The target is ferrous iron transport protein A from Erysipelotrichaceae.

Target sequence: MTTLSTIEIGQTVEVKKLDLDEATALRLQSLGMIIGTKITVLARKGKGTMIIDLRKTRFALGPSITEHIEVEHV

Starting minibinder: ELERLKKIAEKLLKKFKPEVDDNPDNIWELVSIIVFKSKKGKDVIIFIFRNQNGNPMIFIIEDGKLVMIVLYDVETGDISIAMPDGEYVNDLQ

Structure prediction before any mutation:
């Protein structure tokens, strides 16, 4: 299993599973992160925060979130 | 209650501004506090800041937990969203 938290800067991956609490998963889904969505990793900040691009929106996600998003290399 | 909420908002701004805004020239002012109970019964607090250019930065707290920060650039239409690790706002007692 590959999680978003392990993906290197510059790579694009596809969302396979949101293994998160229902409220967090619903928020991400309502913002466009559904199964099959492409995510490009743009940067990392200090304490494990990951900056991604998803449908031209920039997200800053904490490690407790990125560790529970299952992805597949495209 | 208002003065307490203003202090909480300023603490959140100071702590989390770097997550969505790394421009040191931006000056953010608190312009709105919205408090309500959601349809699912969660206590919701929304703090809205604006900078000198009119850009909003919006903090969303549910049941004492900061769940999302939204920054919108009114000139470009760019949206930045932070979902920090589930930080409880200890001052919401």

Every structure and every effect described here is computed rather than measured.

Q: Our first mutant carries M68F and D85Q. The binder's Met68 grazes target Leu31, while its loop residue Asp85 rests against target Gly62, Pro63 and Ser64 and hydrogen-bonds to Ser64. Do these mutations weaken or strengthen the predicted association?

A: They weaken it greatly. No reliable placement of the binder emerges, so we have no new contacts to read. Either the bulky ring or the lost charge could be responsible. The starting sequence remains our working design.

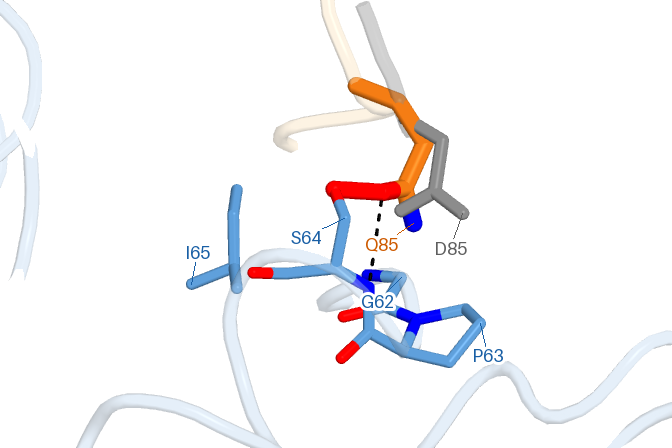
D85Q beside target Gly62, Pro63, Ser64 and Ile65, with the old side chain gray, the new one orange and the target blue. Dashes in these pictures mark polar contacts in a single prediction; the description keeps to bonds found in a majority of the models.

Q: Now take V67Q and M83L. Val67 leans on target Arg27. Met83, in the binder's fifth strand, touches target Arg27, Leu28, Leu61 and Ile65, and its backbone bonds to Ala60 and Gly62. Is this mutant predicted to bind more tightly or more loosely?

A: More loosely. Gln67 adds a hydrogen bond to Arg27, but Leu83, while reaching Leu31, loses Arg27, Ile65 and the backbone bond to Gly62. Those losses may outweigh the gain.

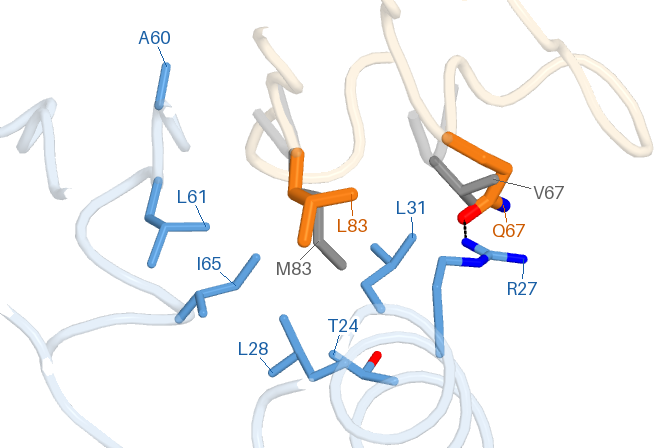
M83L and V67Q with target Arg27, Leu28, Leu31, Leu61 and Ile65.

Q: We want a binder at least as good as the working design. D85E lengthens the acid facing target Ser64, and G86P replaces a neighboring loop glycine with no lasting target contact. Does this mutant clear the bar?

A: Yes, and it is predicted to surpass it. Glu85 keeps the aspartate's contacts, and Pro86 brushes Ser64. Proline may stiffen the loop, though the contacts cannot tell us which mutation helps. We carry both forward.

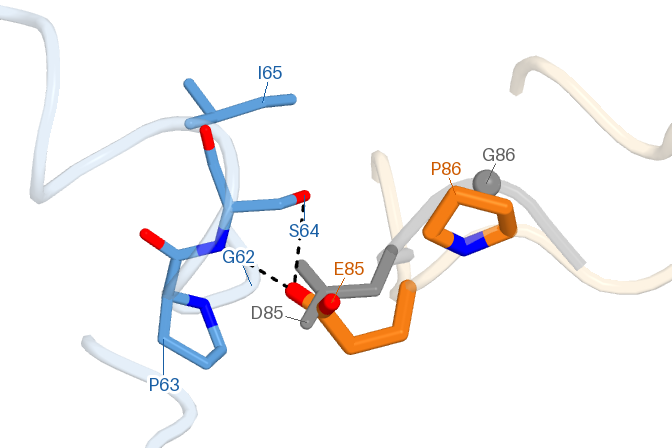
D85E and G86P near target Gly62, Pro63 and Ser64.

Q: Next come A82L, M83I and E85D. Ala82 just reaches target Ala60, Met83 lies against the hydrophobic patch around target Leu61, and Glu85 bonds to target Ser64. What does this do to predicted affinity?

A: It reduces it. Leu82 presses on Ala60, Ile83 loses Arg27, Leu28 and the bond to Gly62, and Asp85 loses Pro63. Despite small gains elsewhere, the strand's end seems less well seated.

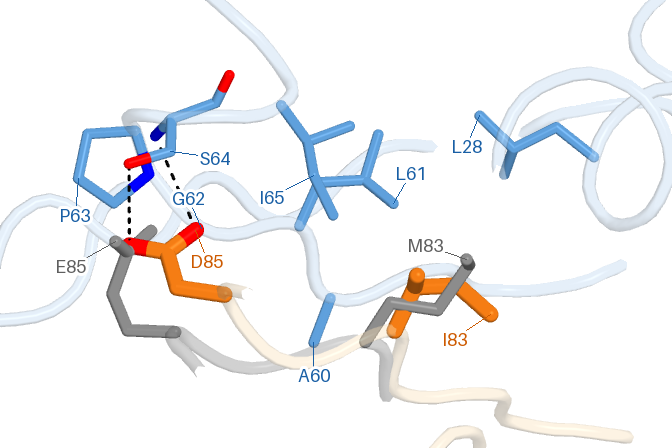
M83I and E85D with target Leu28 and the stretch from Ala60 to Ile65.

Q: Consider S80G with E85Q. Ser80, in the fifth strand, lightly touches target Arg58, and Glu85 sits against target Gly62 through Ser64. Is this a predicted improvement on the working design?

A: No, it is a large step backward. Gly80 still grazes Arg58, and Gln85 keeps the hydrogen bonds to Ser64 but no longer nestles against that stretch. Glycine may loosen the strand, and a neutral amide may suit the start of the target's helix less well than an acid.

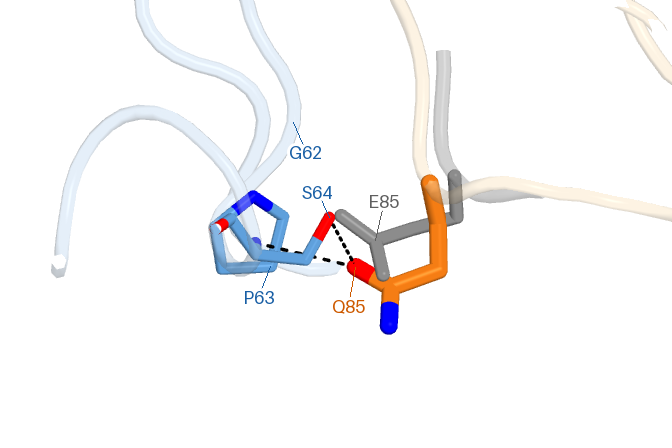
E85Q facing target Gly62, Pro63 and Ser64.

Q: Lys42 lies near the like charge of target Arg27, Val67 rests on that arginine, and Glu85 bonds to target Ser64. Weaker or stronger: the predicted binding with K42G, V67M and E85V?

A: Much weaker, with no dependable model of the complex. Valine's side chain cannot hydrogen-bond, and glycine could unsettle the second strand, but we cannot separate the three mutations.

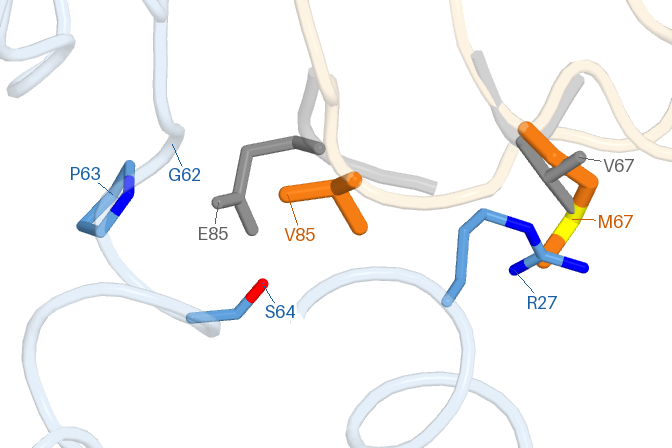
E85V and V67M with target Arg27, Gly62, Pro63 and Ser64.

Q: Glu19, in the binder's first helix, skims target Lys45, Thr49 and Ala60, and Lys42 again lies near target Arg27. Do E19R and K42Y weaken or strengthen the modelled association?

A: They weaken it. Tyr42 removes the charge clash but finds no lasting contact. Arg19 grazes only Lys45, and binder Pro18 loses its backbone hydrogen bond to that lysine. Placing a positive charge beside Lys45 is a plausible cost.

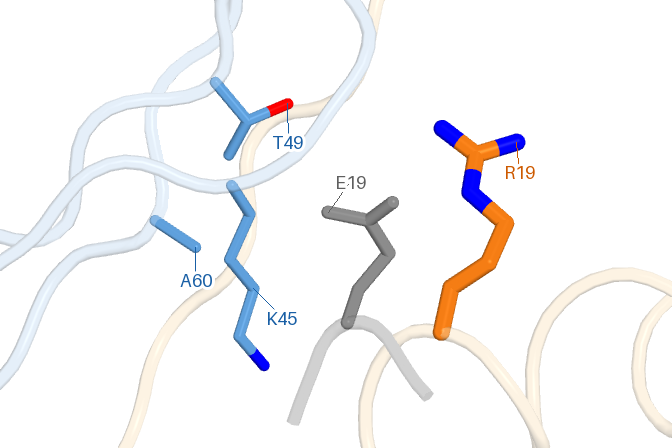
E19R near target Lys45, Thr49 and Ala60.

Q: Suppose we pair E19Q with M83I, changing the acid near target Lys45 and the methionine on the patch around target Leu61. Would you expect tighter or looser binding?

A: Far looser, the prediction says. Gln19 retains only a light touch on Lys45. Ile83 holds Leu28, Leu61 and Ile65 but loses Arg27 and the bond to Gly62. Losing the charge at 19 may matter, as may the less complete strand pairing.

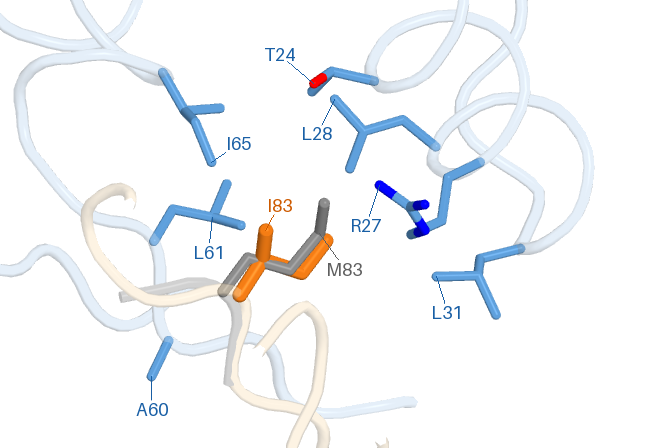
M83I among target Arg27, Leu28, Leu61 and Ile65.

Q: Glu62 of the binder forms a salt bridge with target Arg27. Ile81 lies on target Leu31, Thr57 and Phe59, its backbone paired with Arg58 and Ala60. Does a mutant with E62F and I81V at least match the working design?

A: No, it is predicted to fall far short. Phe62 only skims Arg27, and the shorter Val81 keeps the backbone bonds but loses Thr57. Both the missing salt bridge and the thinner packing probably hurt.

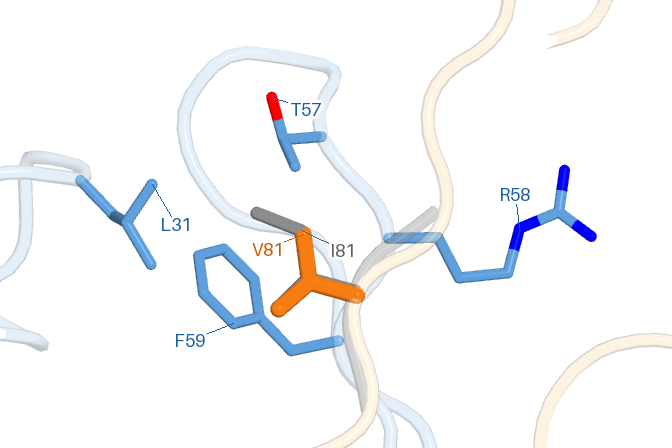
I81V against target Leu31, Thr57, Arg58 and Phe59.

Q: Here are E19D, M83I and E85D together. Glu19 skims target Lys45, Thr49 and Ala60, Met83 covers the patch around target Leu61, and Glu85 bonds to target Ser64. What happens to predicted affinity?

A: It rises, and we keep all three. Asp19 stays negative and also brushes Ile51. Ile83 touches Leu28 and Ile65 and this time preserves the bond to Gly62, while Asp85 retains the glutamate's contacts. M83I and E85D fared worse alongside A82L, so their companions evidently matter.

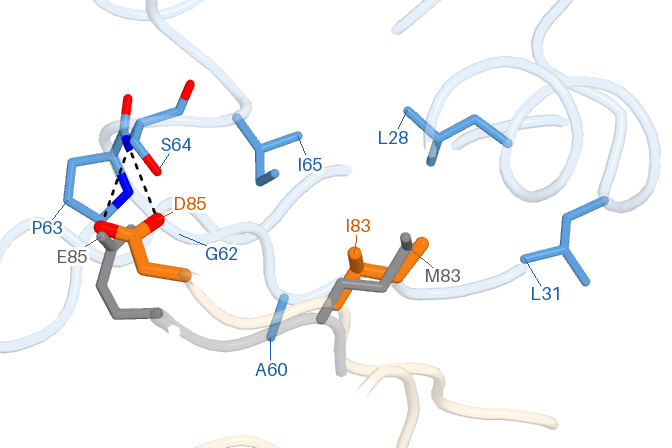
M83I and E85D with target Leu28, Ala60, Gly62, Ser64 and Ile65.

Q: Ile79 rests on target Thr57 and makes a backbone bond to Arg58, which Ser80 lightly touches. Are I79L and S80V a predicted improvement?

A: Yes, and both join the working design. The contacts at these positions stay the same, and binder Ile83 even loses Leu28, so contacts do not explain the gain. Valine favors strands and may steady this one.

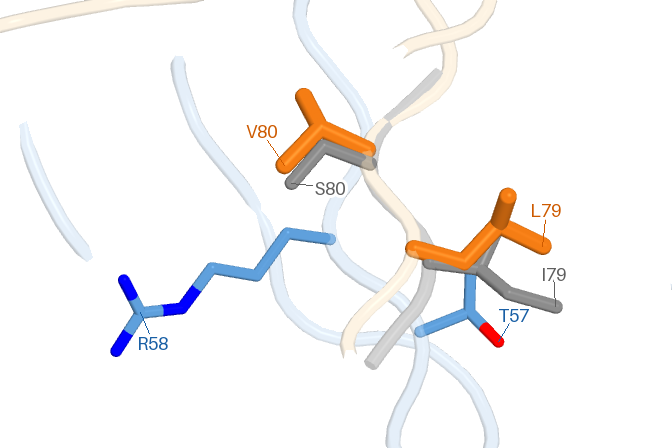
I79L and S80V beside target Thr57 and Arg58.

Q: Lys15, in the first helix, has no lasting target contact, and Ala82 just reaches target Ala60. Weaker or stronger: the predicted binding with K15R and A82L?

A: Much weaker. Arg15 stays clear of the target, Leu82 presses on Ala60, and binder Pro18 loses its bond to target Lys45. The larger side chain at 82 may wedge the partners out of position.

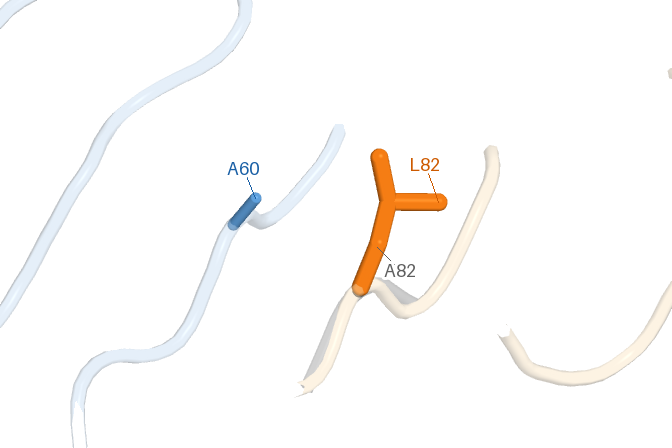
A82L opposite target Ala60.

Q: The binder's Lys65, in its fourth strand, makes no regular contact with the target, while Leu79 rests on target Thr57 and bonds to the Arg58 backbone. Do K65I and L79K weaken or strengthen the predicted association?

A: They strengthen it, so we carry both forward. Binder Ile65 remains away from the target, and Lys79 keeps Thr57 but loses the backbone bond. The contacts offer no explanation, although isoleucine could stabilize the binder's own sheet.

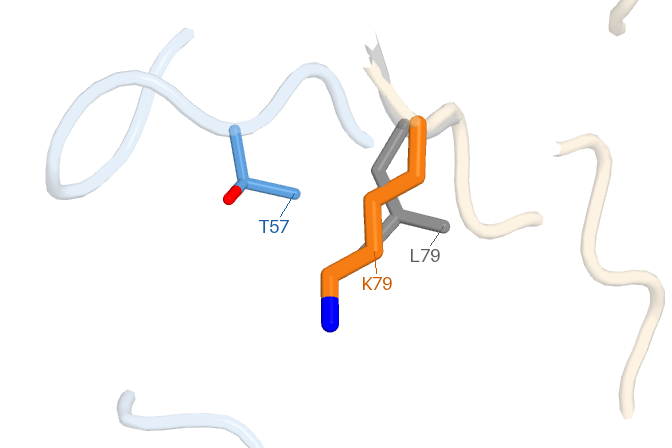
L79K beside target Thr57.

Q: Now try P18G, D73N and A82L. Pro18 makes a backbone bond to target Lys45, Asp73 in the fourth strand has no lasting target contact, and Ala82 grazes target Ala60. Is the modelled binding tighter or looser?

A: Far looser. Gly18 keeps the bond, and Asn73 gains no contact. Leu82 again pushes against Ala60, and binder Ile83 loses a contact with target Arg27 that it makes in the working design. This hints at a shifted strand.

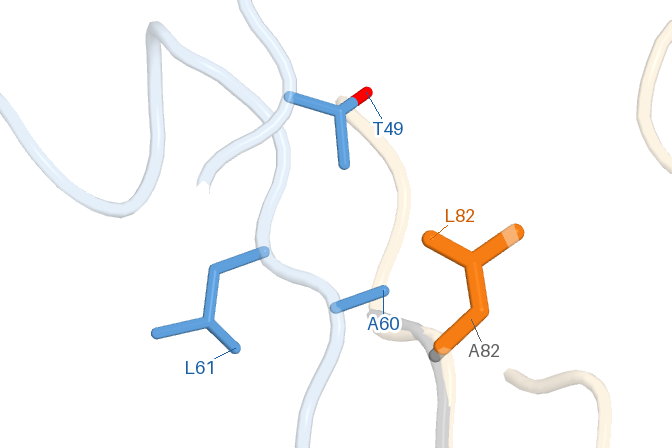
A82L with target Thr49, Ala60 and Leu61.

Q: Leave Pro18 alone and make only D73N, away from the target, and A82L, opposite target Ala60. Does this mutant reach the standard of the working design?

A: No, its predicted binding falls well short, so the loss does not require P18G. Leu82 meets Ala60, and the binder's Met68 and Ile83 both come off target Arg27. Crowding at 82 would fit, though D73N may contribute.

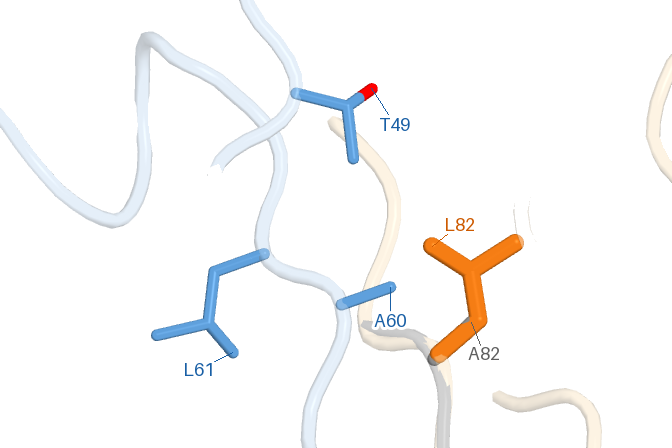
A82L near target Thr49, Ala60 and Leu61.

Q: Phe16, in the first helix, has no regular target contact, and Ala82 lightly touches target Ala60. What do F16Y and A82L do to predicted affinity?

A: They reduce it. Tyr16 gains no contact, Leu82 bears on Ala60, and binder Ile83 again loses target Arg27. A82L is never tested alone, but every mutant containing it fares worse, which suggests there is little room here.

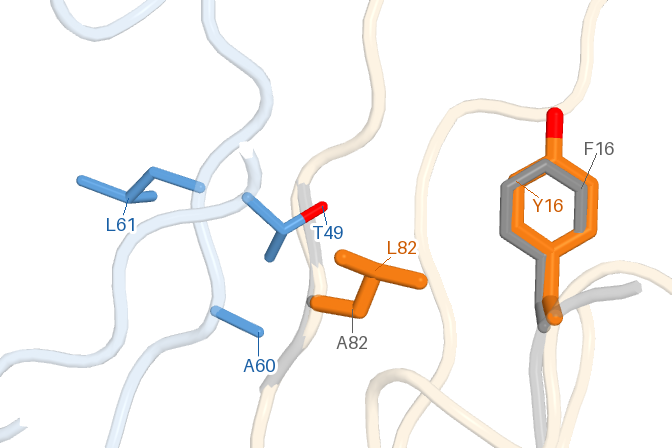
A82L and F16Y, with target Thr49, Ala60 and Leu61.

The best design overall differs from the start by E19D, K65I, I79K, S80V, M83I and G86P. It is predicted to bind far better, with a confidently modelled interface.

Final sequence: ELERLKKIAEKLLKKFKPDVDDNPDNIWELVSIIVFKSKKGKDVIIFIFRNQNGNPMIFIIEDGILVMIVLYDVETGDKVIAIPDPEYVNDLQ

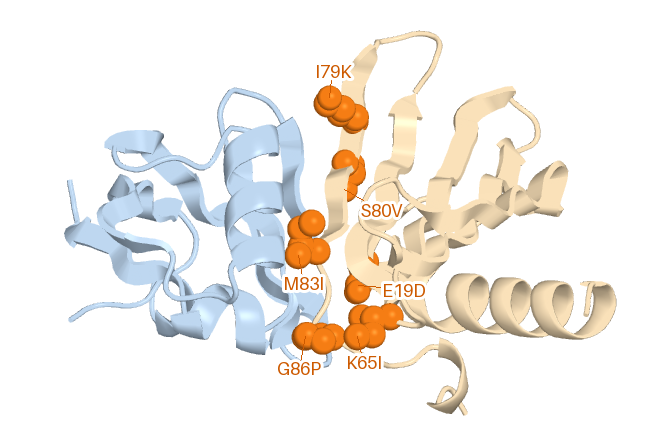
The final complex, with the target pale blue, the binder pale orange and side chains that differ from the start as orange spheres.

So what does this target want? The predictions favor a binder strand paired with the target's backbone from Arg58 to Gly62. Along it, they favor isoleucine at 81 against target Leu31, Thr57 and Phe59, a small alanine at 82, and a hydrophobic residue at 83 that reaches target Leu61 and Ile65 while keeping the bond to Gly62. Valine suits 80, and 79 accepts even lysine.

Around that strand, the predictions favor acids: at binder position 85 for target Ser64, followed by proline; at 62 for target Arg27; and at 19 near target Lys45 and Thr49. In the final model, binder Asp22 also forms a salt bridge with Lys45. They disfavor designs that give up the acids at 19, 62 or 85, put glycine in a strand or add bulk at 82. Since every mutant combines mutations, each of these preferences remains an inference.